# Fitting an antibody Fv to a winged helix-turn-helix domain

The chemical problem at this site is that greasy and polar groups sit side by side. The target, a winged helix-turn-helix domain-containing protein from Gammaproteobacteria, presents a partly hydrophobic helix bordered by histidines, charged side chains and exposed backbone. A binder has to cover the nonpolar surface without stranding the polar groups.

Target sequence: MTEPLPTSAKAQRERLFAYLLAHHQINTADCRSKLDILHPPARVLELRRQGHRIYTHWETIDTGKAKHRIGRYVLFSEGGE

Starting Fv: VH: QVQLVQSGAEVKKPGSSVKVSCKASGGTSIYSFVSWVRQAPGQGLEWMGWIFERFSYTNYAQKFQGRVIITADESSNTAYMELNSLKSEDTAVYYCAKKIFYTSYIGGGLKTRYDEIWGQGTMVTVSS VL: DIVLTQTPLSLPVSLGDQASISCRSSQSLLGSNGISLLHWYLQKPGQSPKLLIYKVSNRASGVPDRFSGSGSGTDFTLKISRVEAEDLGVYFCSQLDFLLVITFGAGTKLELK

Folding the sequences together gives this model.
Amino acid sequence: MTEPLPTSAKAQRERLFAYLLAHHQINTADCRSKLDILHPPARVLELRRQGHRIYTHWETIDTGKAKHRIGRYVLFSEGGE
Amino acid sequence: QVQLVQSGAEVKKPGSSVKVSCKASGGTSIYSFVSWVRQAPGQGLEWMGWIFERFSYTNYAQKFQGRVIITADESSNTAYMELNSLKSEDTAVYYCAKKIFYTSYIGGGLKTRYDEIWGQGTMVTVSS
Amino acid sequence: DIVLTQTPLSLPVSLGDQASISCRSSQSLLGSNGISLLHWYLQKPGQSPKLLIYKVSNRASGVPDRFSGSGSGTDFTLKISRVEAEDLGVYFCSQLDFLLVITFGAGTKLELK
């Protein structure tokens, strides 16, 4: 990628929504690394307010030094209604 | 059961614009987008852009940025692609395609399905 | 942009033959959770493209089981176990990246010898 991704909240929400639609889920680390979203929970909250059915699944990761909780966001579609 | 019906063939002069419509009938879904793809005679498929109809989110292929405008009218279930400053190399069949995403969580597992419906194509001829 | 290279560009066959078509991407298509948005289409003469295979290996509704898809990363294959007359036409692969930018391979024409 030769150009940086747009940084506005709207642009971040659009990238996140597109990814969730096509890939169905994403964790917070990938939101940052793949989509350049600094504060994924804020963008998810905003998408929920727009009516998107996004659920948070909490995972525990053991790094060998500590256990960490990381969010995984899943988009559910209603299909053909 | 979703069907896409496109507007009829057009003959245009260089420098003019064309606006092709794509009407969906049957089911509706907020988790779909309409993609526009063209095919010049004897050539392959070339993506132009897409729109998430419900949200009016758009993305355009870099080649068409500045010349293409993709819009949708949710009330009529119709998407539109407008291509400006037409040249002879824009002669092609223009297709709309609707990509529909299904995601649910049933029985402790993520269940997904995907469907894609194409319009019949609209021939646009650009000649002097 | 991700480039998809299809081989061969022309594939002459006899009816009943097995056919195999390759699609190679310039970058890995492996996304989060192991999903790759690599699709296959058939375009018969005078018709719109029709979806055959989505996400590498899933047959679309109504597609016979003689069609199968496989691969991962950068190397993907469409196979037809026994070619029938209705299978003739041009096959395209396509991909969507994580921003849903779409690219297509150049196509493979499946035709009778």

All structures and binding changes here are computed, not measured. H: and L: mark the binder's heavy and light chains, and target residues have no prefix. Numbering runs sequentially along each chain. Each design modifies the working design, meaning the best so far.

## The heavy-chain loops and CDR-L3

With H:Thr28Gln, predicted binding is on par with that of the starting Fv. Neither side chain makes a lasting target contact from this CDR-H1 position, so the edit is dropped.

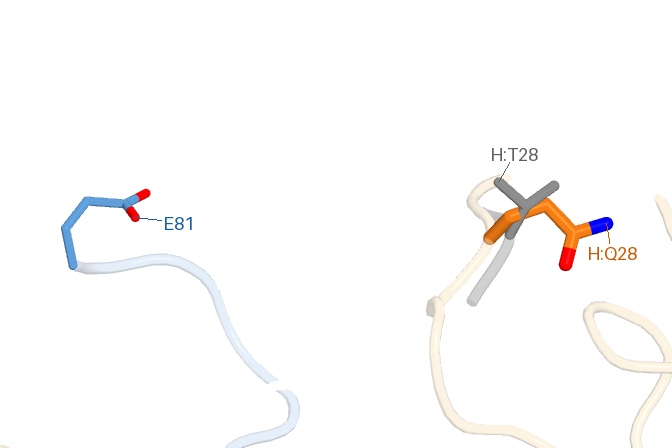
H:Thr28Gln is shown with Glu81, with the old side chain gray, the new one orange and the target blue. These views use one predicted model apiece and draw its polar contacts as dashes; some don't hold up in repeat predictions, and the text doesn't count them.

The model says H:Arg54Leu/L:Phe98Glu strengthens the interface. In CDR-H2, an arginine with no steady partner becomes a leucine resting on Phe17. In CDR-L3, the phenylalanine lies against Tyr19 and Leu35, whereas glutamate keeps Tyr19 and forms a salt bridge with Lys34. Both changes suit their surroundings, so either could be responsible. The pair enters the working design.

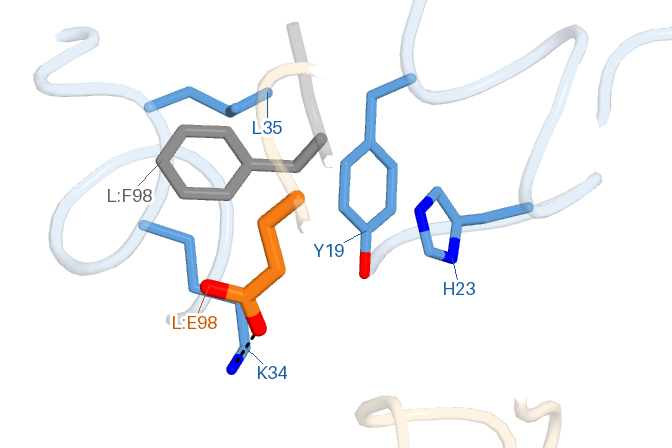
L:Phe98Glu is shown with target Tyr19, His23, Lys34 and Leu35.

H:Tyr31His/H:Leu110Met leaves the Fv a far weaker predicted binder. H:Tyr31 in CDR-H1 covers Phe17, Leu21 and Ser77 and hydrogen-bonds to His52, while H:Leu110 in CDR-H3 only grazes the target. The variant cannot be placed reliably, but I suspect the smaller, more polar histidine is a poor cover for that patch.

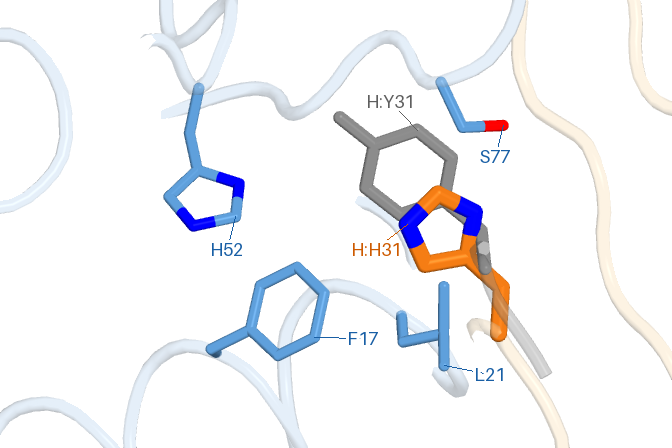
H:Tyr31His is shown with target Phe17, Leu21, His52 and Ser77.

Following H:Tyr31Phe/L:Ser32Asn, the target is expected to be bound far worse than by the working design. One edit removes the tyrosine hydroxyl, and the other enlarges a CDR-L1 serine that hydrogen-bonds to Asp30. With no trustworthy bound structure, I cannot separate their effects.

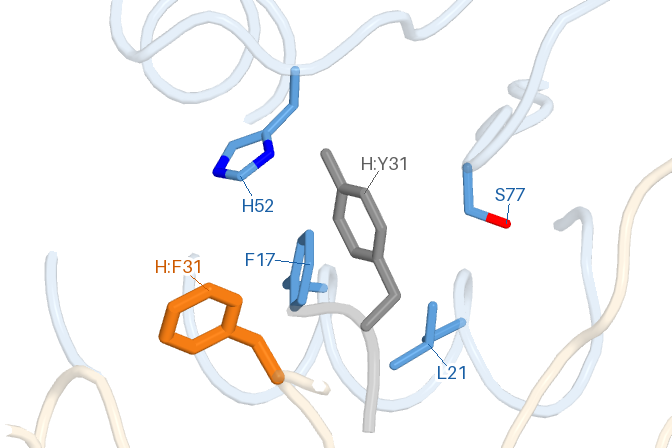
H:Tyr31Phe is overlaid on the earlier pose with target Phe17, Leu21, His52 and Ser77.

So here's the deal with H:Arg113Tyr/L:Glu98Gln: it is predicted to bind far worse. H:Arg113 in CDR-H3 has no stable target contact, while L:Glu98 pairs with Lys34. Neutral glutamine cannot keep that salt bridge, though the tyrosine might also disturb its own loop. No dependable pose emerges to settle it.

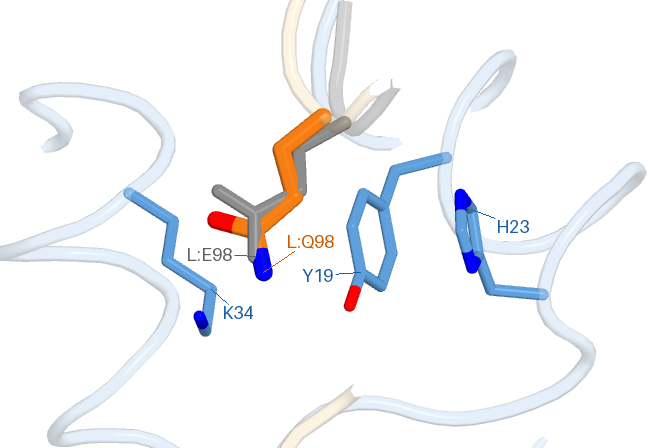
L:Glu98Gln is overlaid on the earlier pose with target Tyr19, His23 and Lys34.

## CDR-H3 and CDR-L1 around the target's histidines

Computed binding after H:Phe101Trp/H:Thr103Tyr is far worse than that of the working design. H:Phe101 sits on Leu21 and Ala22, H:Thr103 hydrogen-bonds to His24 and touches Leu75 and Phe76, and both backbones bond to Ser77. The variant has no convincing placement, perhaps because bulkier side chains prevent so close an approach.

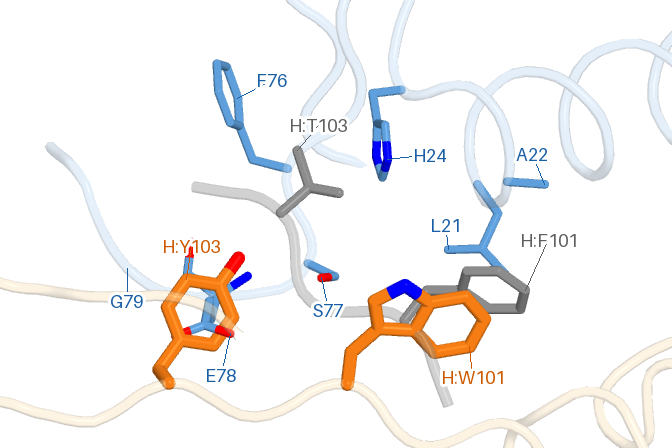
H:Phe101Trp/H:Thr103Tyr is overlaid on the earlier pose with target Leu21, Ala22, His24, Phe76 and Ser77.

According to the model, L:Gly31Asp/L:Ile35Leu strengthens the interface. Where glycine has no regular partner, aspartate touches and hydrogen-bonds to His23. Leucine only brushes His23 and His24, giving up isoleucine's firmer contact with His24. Nearby, L:Ser32 reaches Lys34 and L:Asn33 bonds to Arg72. The richer polar network plausibly explains the gain, and both edits are kept.

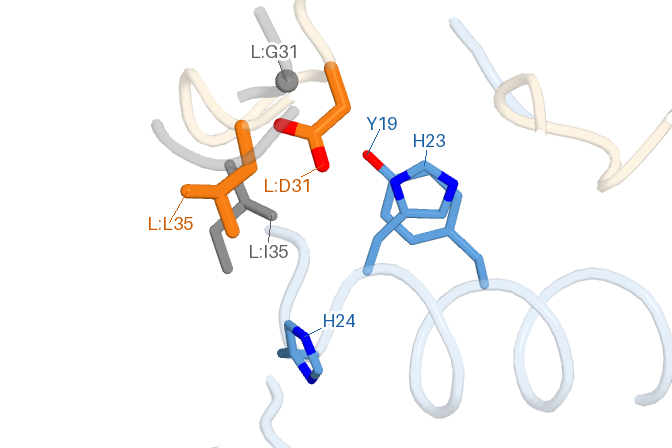
L:Gly31Asp/L:Ile35Leu is shown with target Tyr19, His23 and His24.

H:Leu110Phe/L:Asn33Asp makes for a much weaker binder in the prediction. Phenylalanine turns a glancing contact into packing on Val74 and Phe76, and aspartate forms a salt bridge with Arg72. However, the asparagine's hydrogen bonds to the backbone of His23 and Gln25 disappear, and the new carboxylate lies near Asp30. Losing a donor while adding repulsion may outweigh the gains.

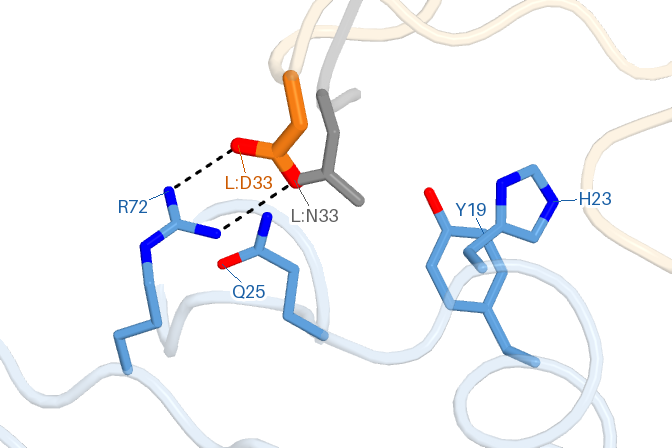
L:Asn33Asp is shown with target Tyr19, His23, Gln25 and Arg72.

## The helix face and the Phe76 edge

After H:Tyr31Lys/H:Tyr105Leu, the target is predicted to be held far less well. The edits remove one ring from the Phe17 and Leu21 patch and another, in CDR-H3, from Phe76. The model finds no reliable pose, and burying lysine's charge on nonpolar surface is a likely cost.

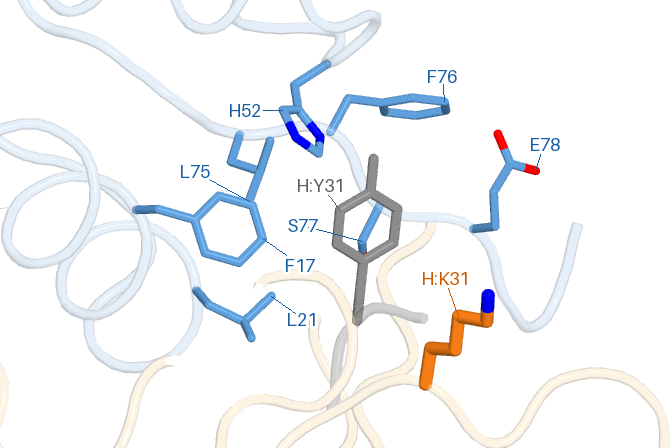
H:Tyr31Lys is overlaid on the earlier pose with target Phe17, Leu21, His52, Leu75 and Ser77.

Here's the deal with H:Phe52Leu: modelled binding is better. This CDR-H2 leucine retains Phe17 and Ala18 but lets go of Leu21. Meanwhile H:Phe33 settles onto Ala18 and Leu21, and H:Tyr57 reaches Ala18, suggesting that the smaller residue lets its neighbours close in. H:Tyr31 loses its hydrogen bond to His52, so that bond looks dispensable. The edit joins the working design.

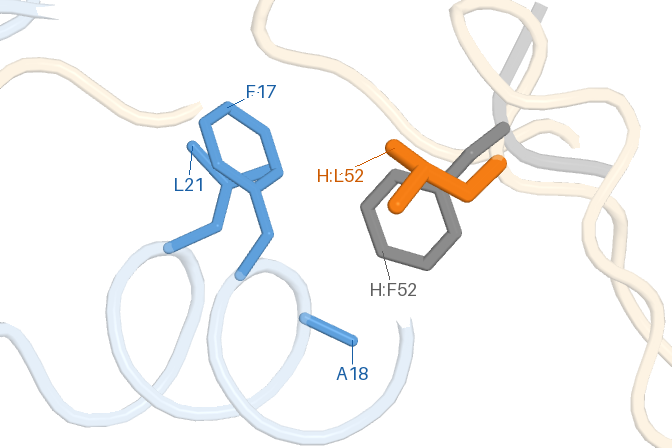
H:Phe52Leu is shown with target Phe17, Ala18 and Leu21.

Predicted binding after H:Tyr57Lys/H:Phe101Met is worse than the working design's. Lysine touches Glu14 and Ala18 as tyrosine does, without adding a salt bridge. Methionine keeps Leu21 and the backbone bond to Ser77 but loses Ala22, and H:Thr103 no longer bonds to His24. Flexible chains may cover this helix less well than rings.

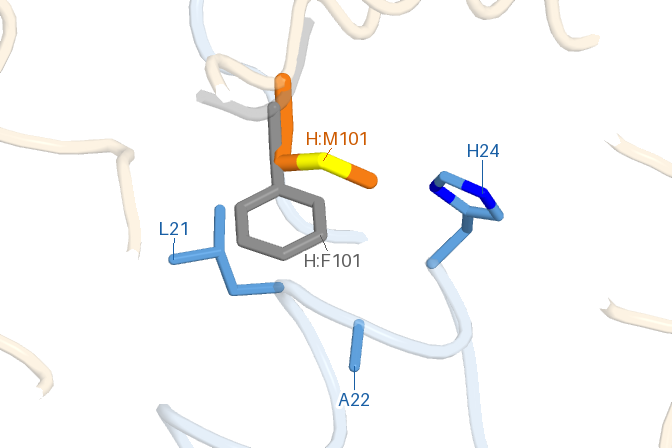
H:Phe101Met is shown with target Leu21, Ala22 and His24.

The model says H:Tyr105Leu/H:Thr112Ser leaves the interface about as strong. Within CDR-H3, leucine takes over the contact with Phe76 and serine the one with His24. Smaller side chains seem adequate, but bring no gain and are not adopted.

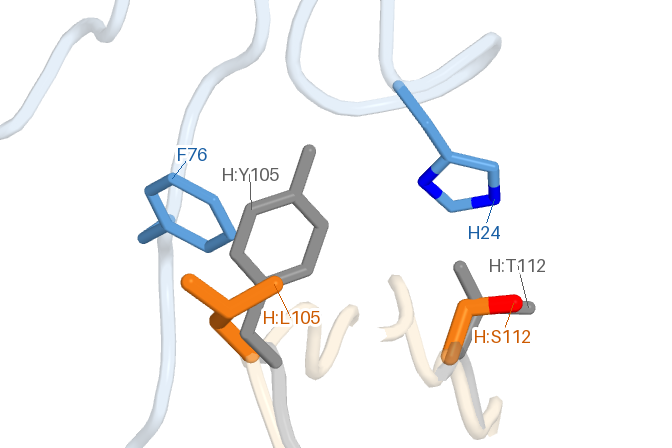
H:Tyr105Leu/H:Thr112Ser is shown with target His24 and Phe76.

H:Tyr105Leu alone leaves an equally good predicted binder, and the working design stands. Leucine again lies against Phe76, which H:Leu110 now also contacts. This tolerance points to the lysine as the main problem in H:Tyr31Lys/H:Tyr105Leu, although that design has a slightly different background.

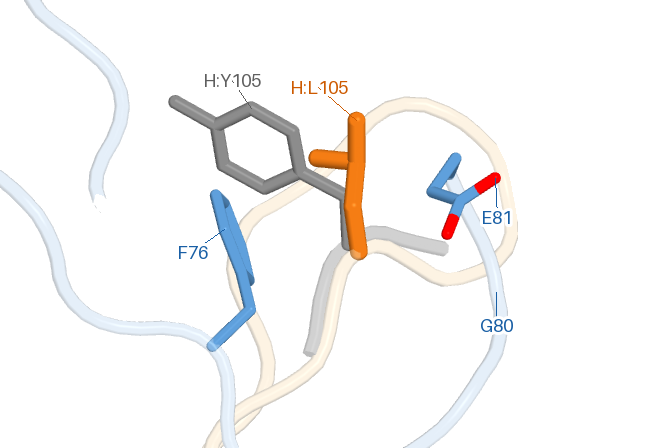
H:Tyr105Leu is shown with target Phe76, Gly80 and Glu81.

Following H:Leu54Arg/H:Phe55Ala, the target is expected to be bound worse. H:Leu54 and H:Phe55 both lean on Phe17, the latter also on Glu14, and neither replacement holds a contact. The H:Phe101 backbone bond to Ser77 goes too. Uncovering part of Phe17 probably contributes to the loss.

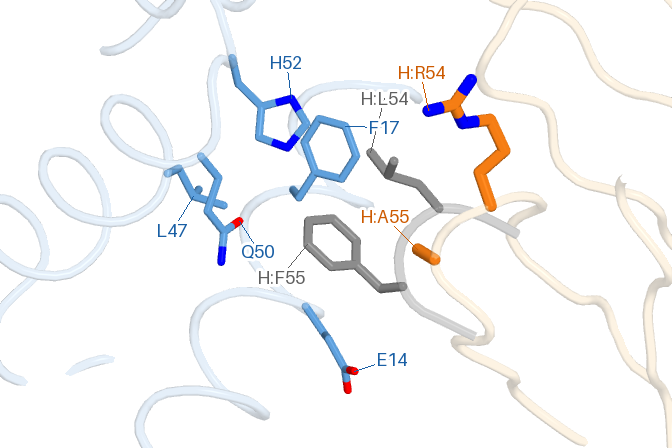
H:Leu54Arg/H:Phe55Ala is shown with target Glu14, Phe17, Leu47, Gln50 and His52.

The deal with H:Tyr105Leu/L:Val101Thr is that modelled binding stays about the same. Leucine preserves the Phe76 contact, and neither valine nor threonine engages the target from CDR-L3. Neither edit is carried forward.

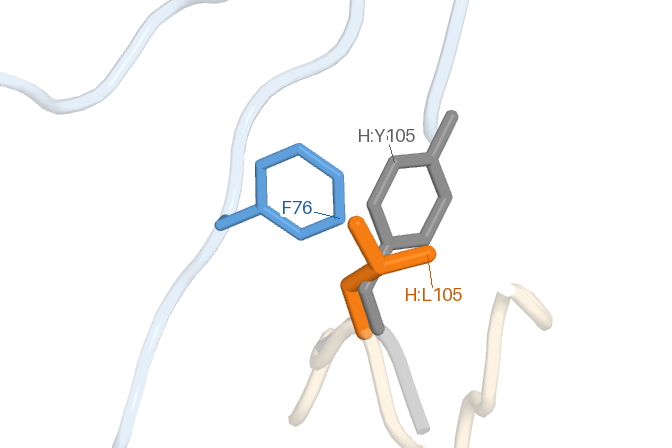
H:Tyr105Leu is shown with target Phe76.

## Around Ala18, His24 and Glu78

Computed binding after H:Phe33Asp/L:Lys55Met is far worse than the working design's. Aspartate puts a charge where a CDR-H1 ring covers Ala18 and Leu21, and methionine cannot supply the CDR-L2 lysine's hydrogen bond to His24. Either could be costly, and the variant yields no credible pose to inspect.

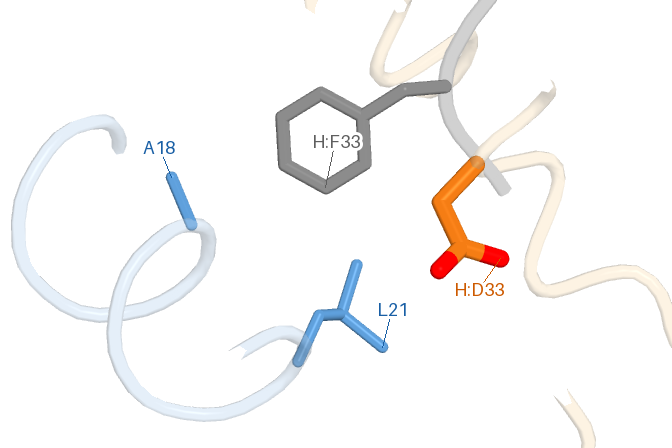
H:Phe33Asp is shown with target Ala18 and Leu21.

In the model, H:Tyr102Arg/L:Leu35Phe leaves interface strength about unchanged. Arginine in CDR-H3 keeps tyrosine's contact with Glu78 and adds a salt bridge, while phenylalanine sits more firmly on His24 than leucine does. The contacts do not explain the lack of gain, and the pair is set aside.

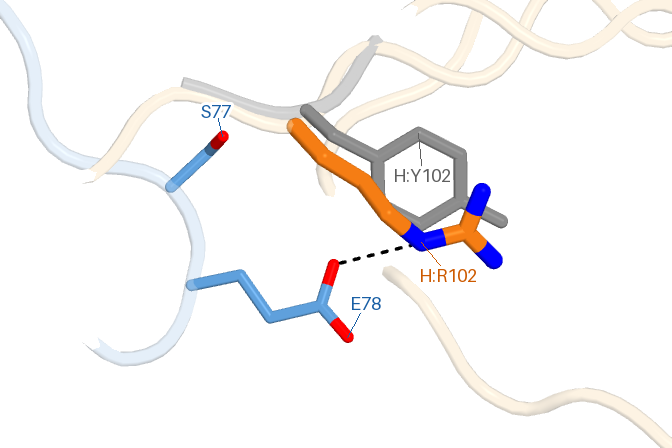
H:Tyr102Arg is shown with target Ser77 and Glu78.

## The interface as a whole

The best design carries H:Phe52Leu/H:Arg54Leu/L:Gly31Asp/L:Ile35Leu/L:Phe98Glu. It is predicted to bind far better than the start, with moderate confidence in the modelled interface.

Final Fv: VH: QVQLVQSGAEVKKPGSSVKVSCKASGGTSIYSFVSWVRQAPGQGLEWMGWILELFSYTNYAQKFQGRVIITADESSNTAYMELNSLKSEDTAVYYCAKKIFYTSYIGGGLKTRYDEIWGQGTMVTVSS VL: DIVLTQTPLSLPVSLGDQASISCRSSQSLLDSNGLSLLHWYLQKPGQSPKLLIYKVSNRASGVPDRFSGSGSGTDFTLKISRVEAEDLGVYFCSQLDELLVITFGAGTKLELK

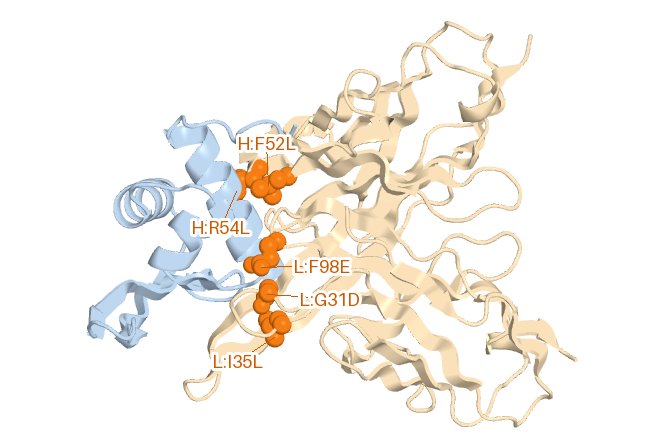
The final complex has the target in pale blue and the binder in pale orange, with side chains that differ from the start as orange spheres.

The predictions favor a nonpolar cover over Phe17, Ala18, Leu21 and Ala22, built from rings at H:Tyr31, H:Phe33, H:Phe55, H:Tyr57 and H:Phe101 together with H:Leu52 and H:Leu54. Beside it, they favor a compact H:Thr103, with the CDR-H3 backbone bonded to Ser77. Against Phe76, H:Tyr105 can equally be leucine.

On the polar side, the preferred partners are L:Asp31 for His23, L:Glu98 for Lys34, a small L:Ser32 for Asp30, a neutral L:Asn33 donating to the target backbone, and L:Lys55 for His24. Most of these preferences come from paired edits, so the individual assignments are inferences.

The predictions argue against charge on the hydrophobic patch, extra bulk where CDR-H3 meets the target backbone, and an acid next to Asp30. They also suggest judging any new salt bridge by what it displaces, since adding one does not reliably improve modelled binding.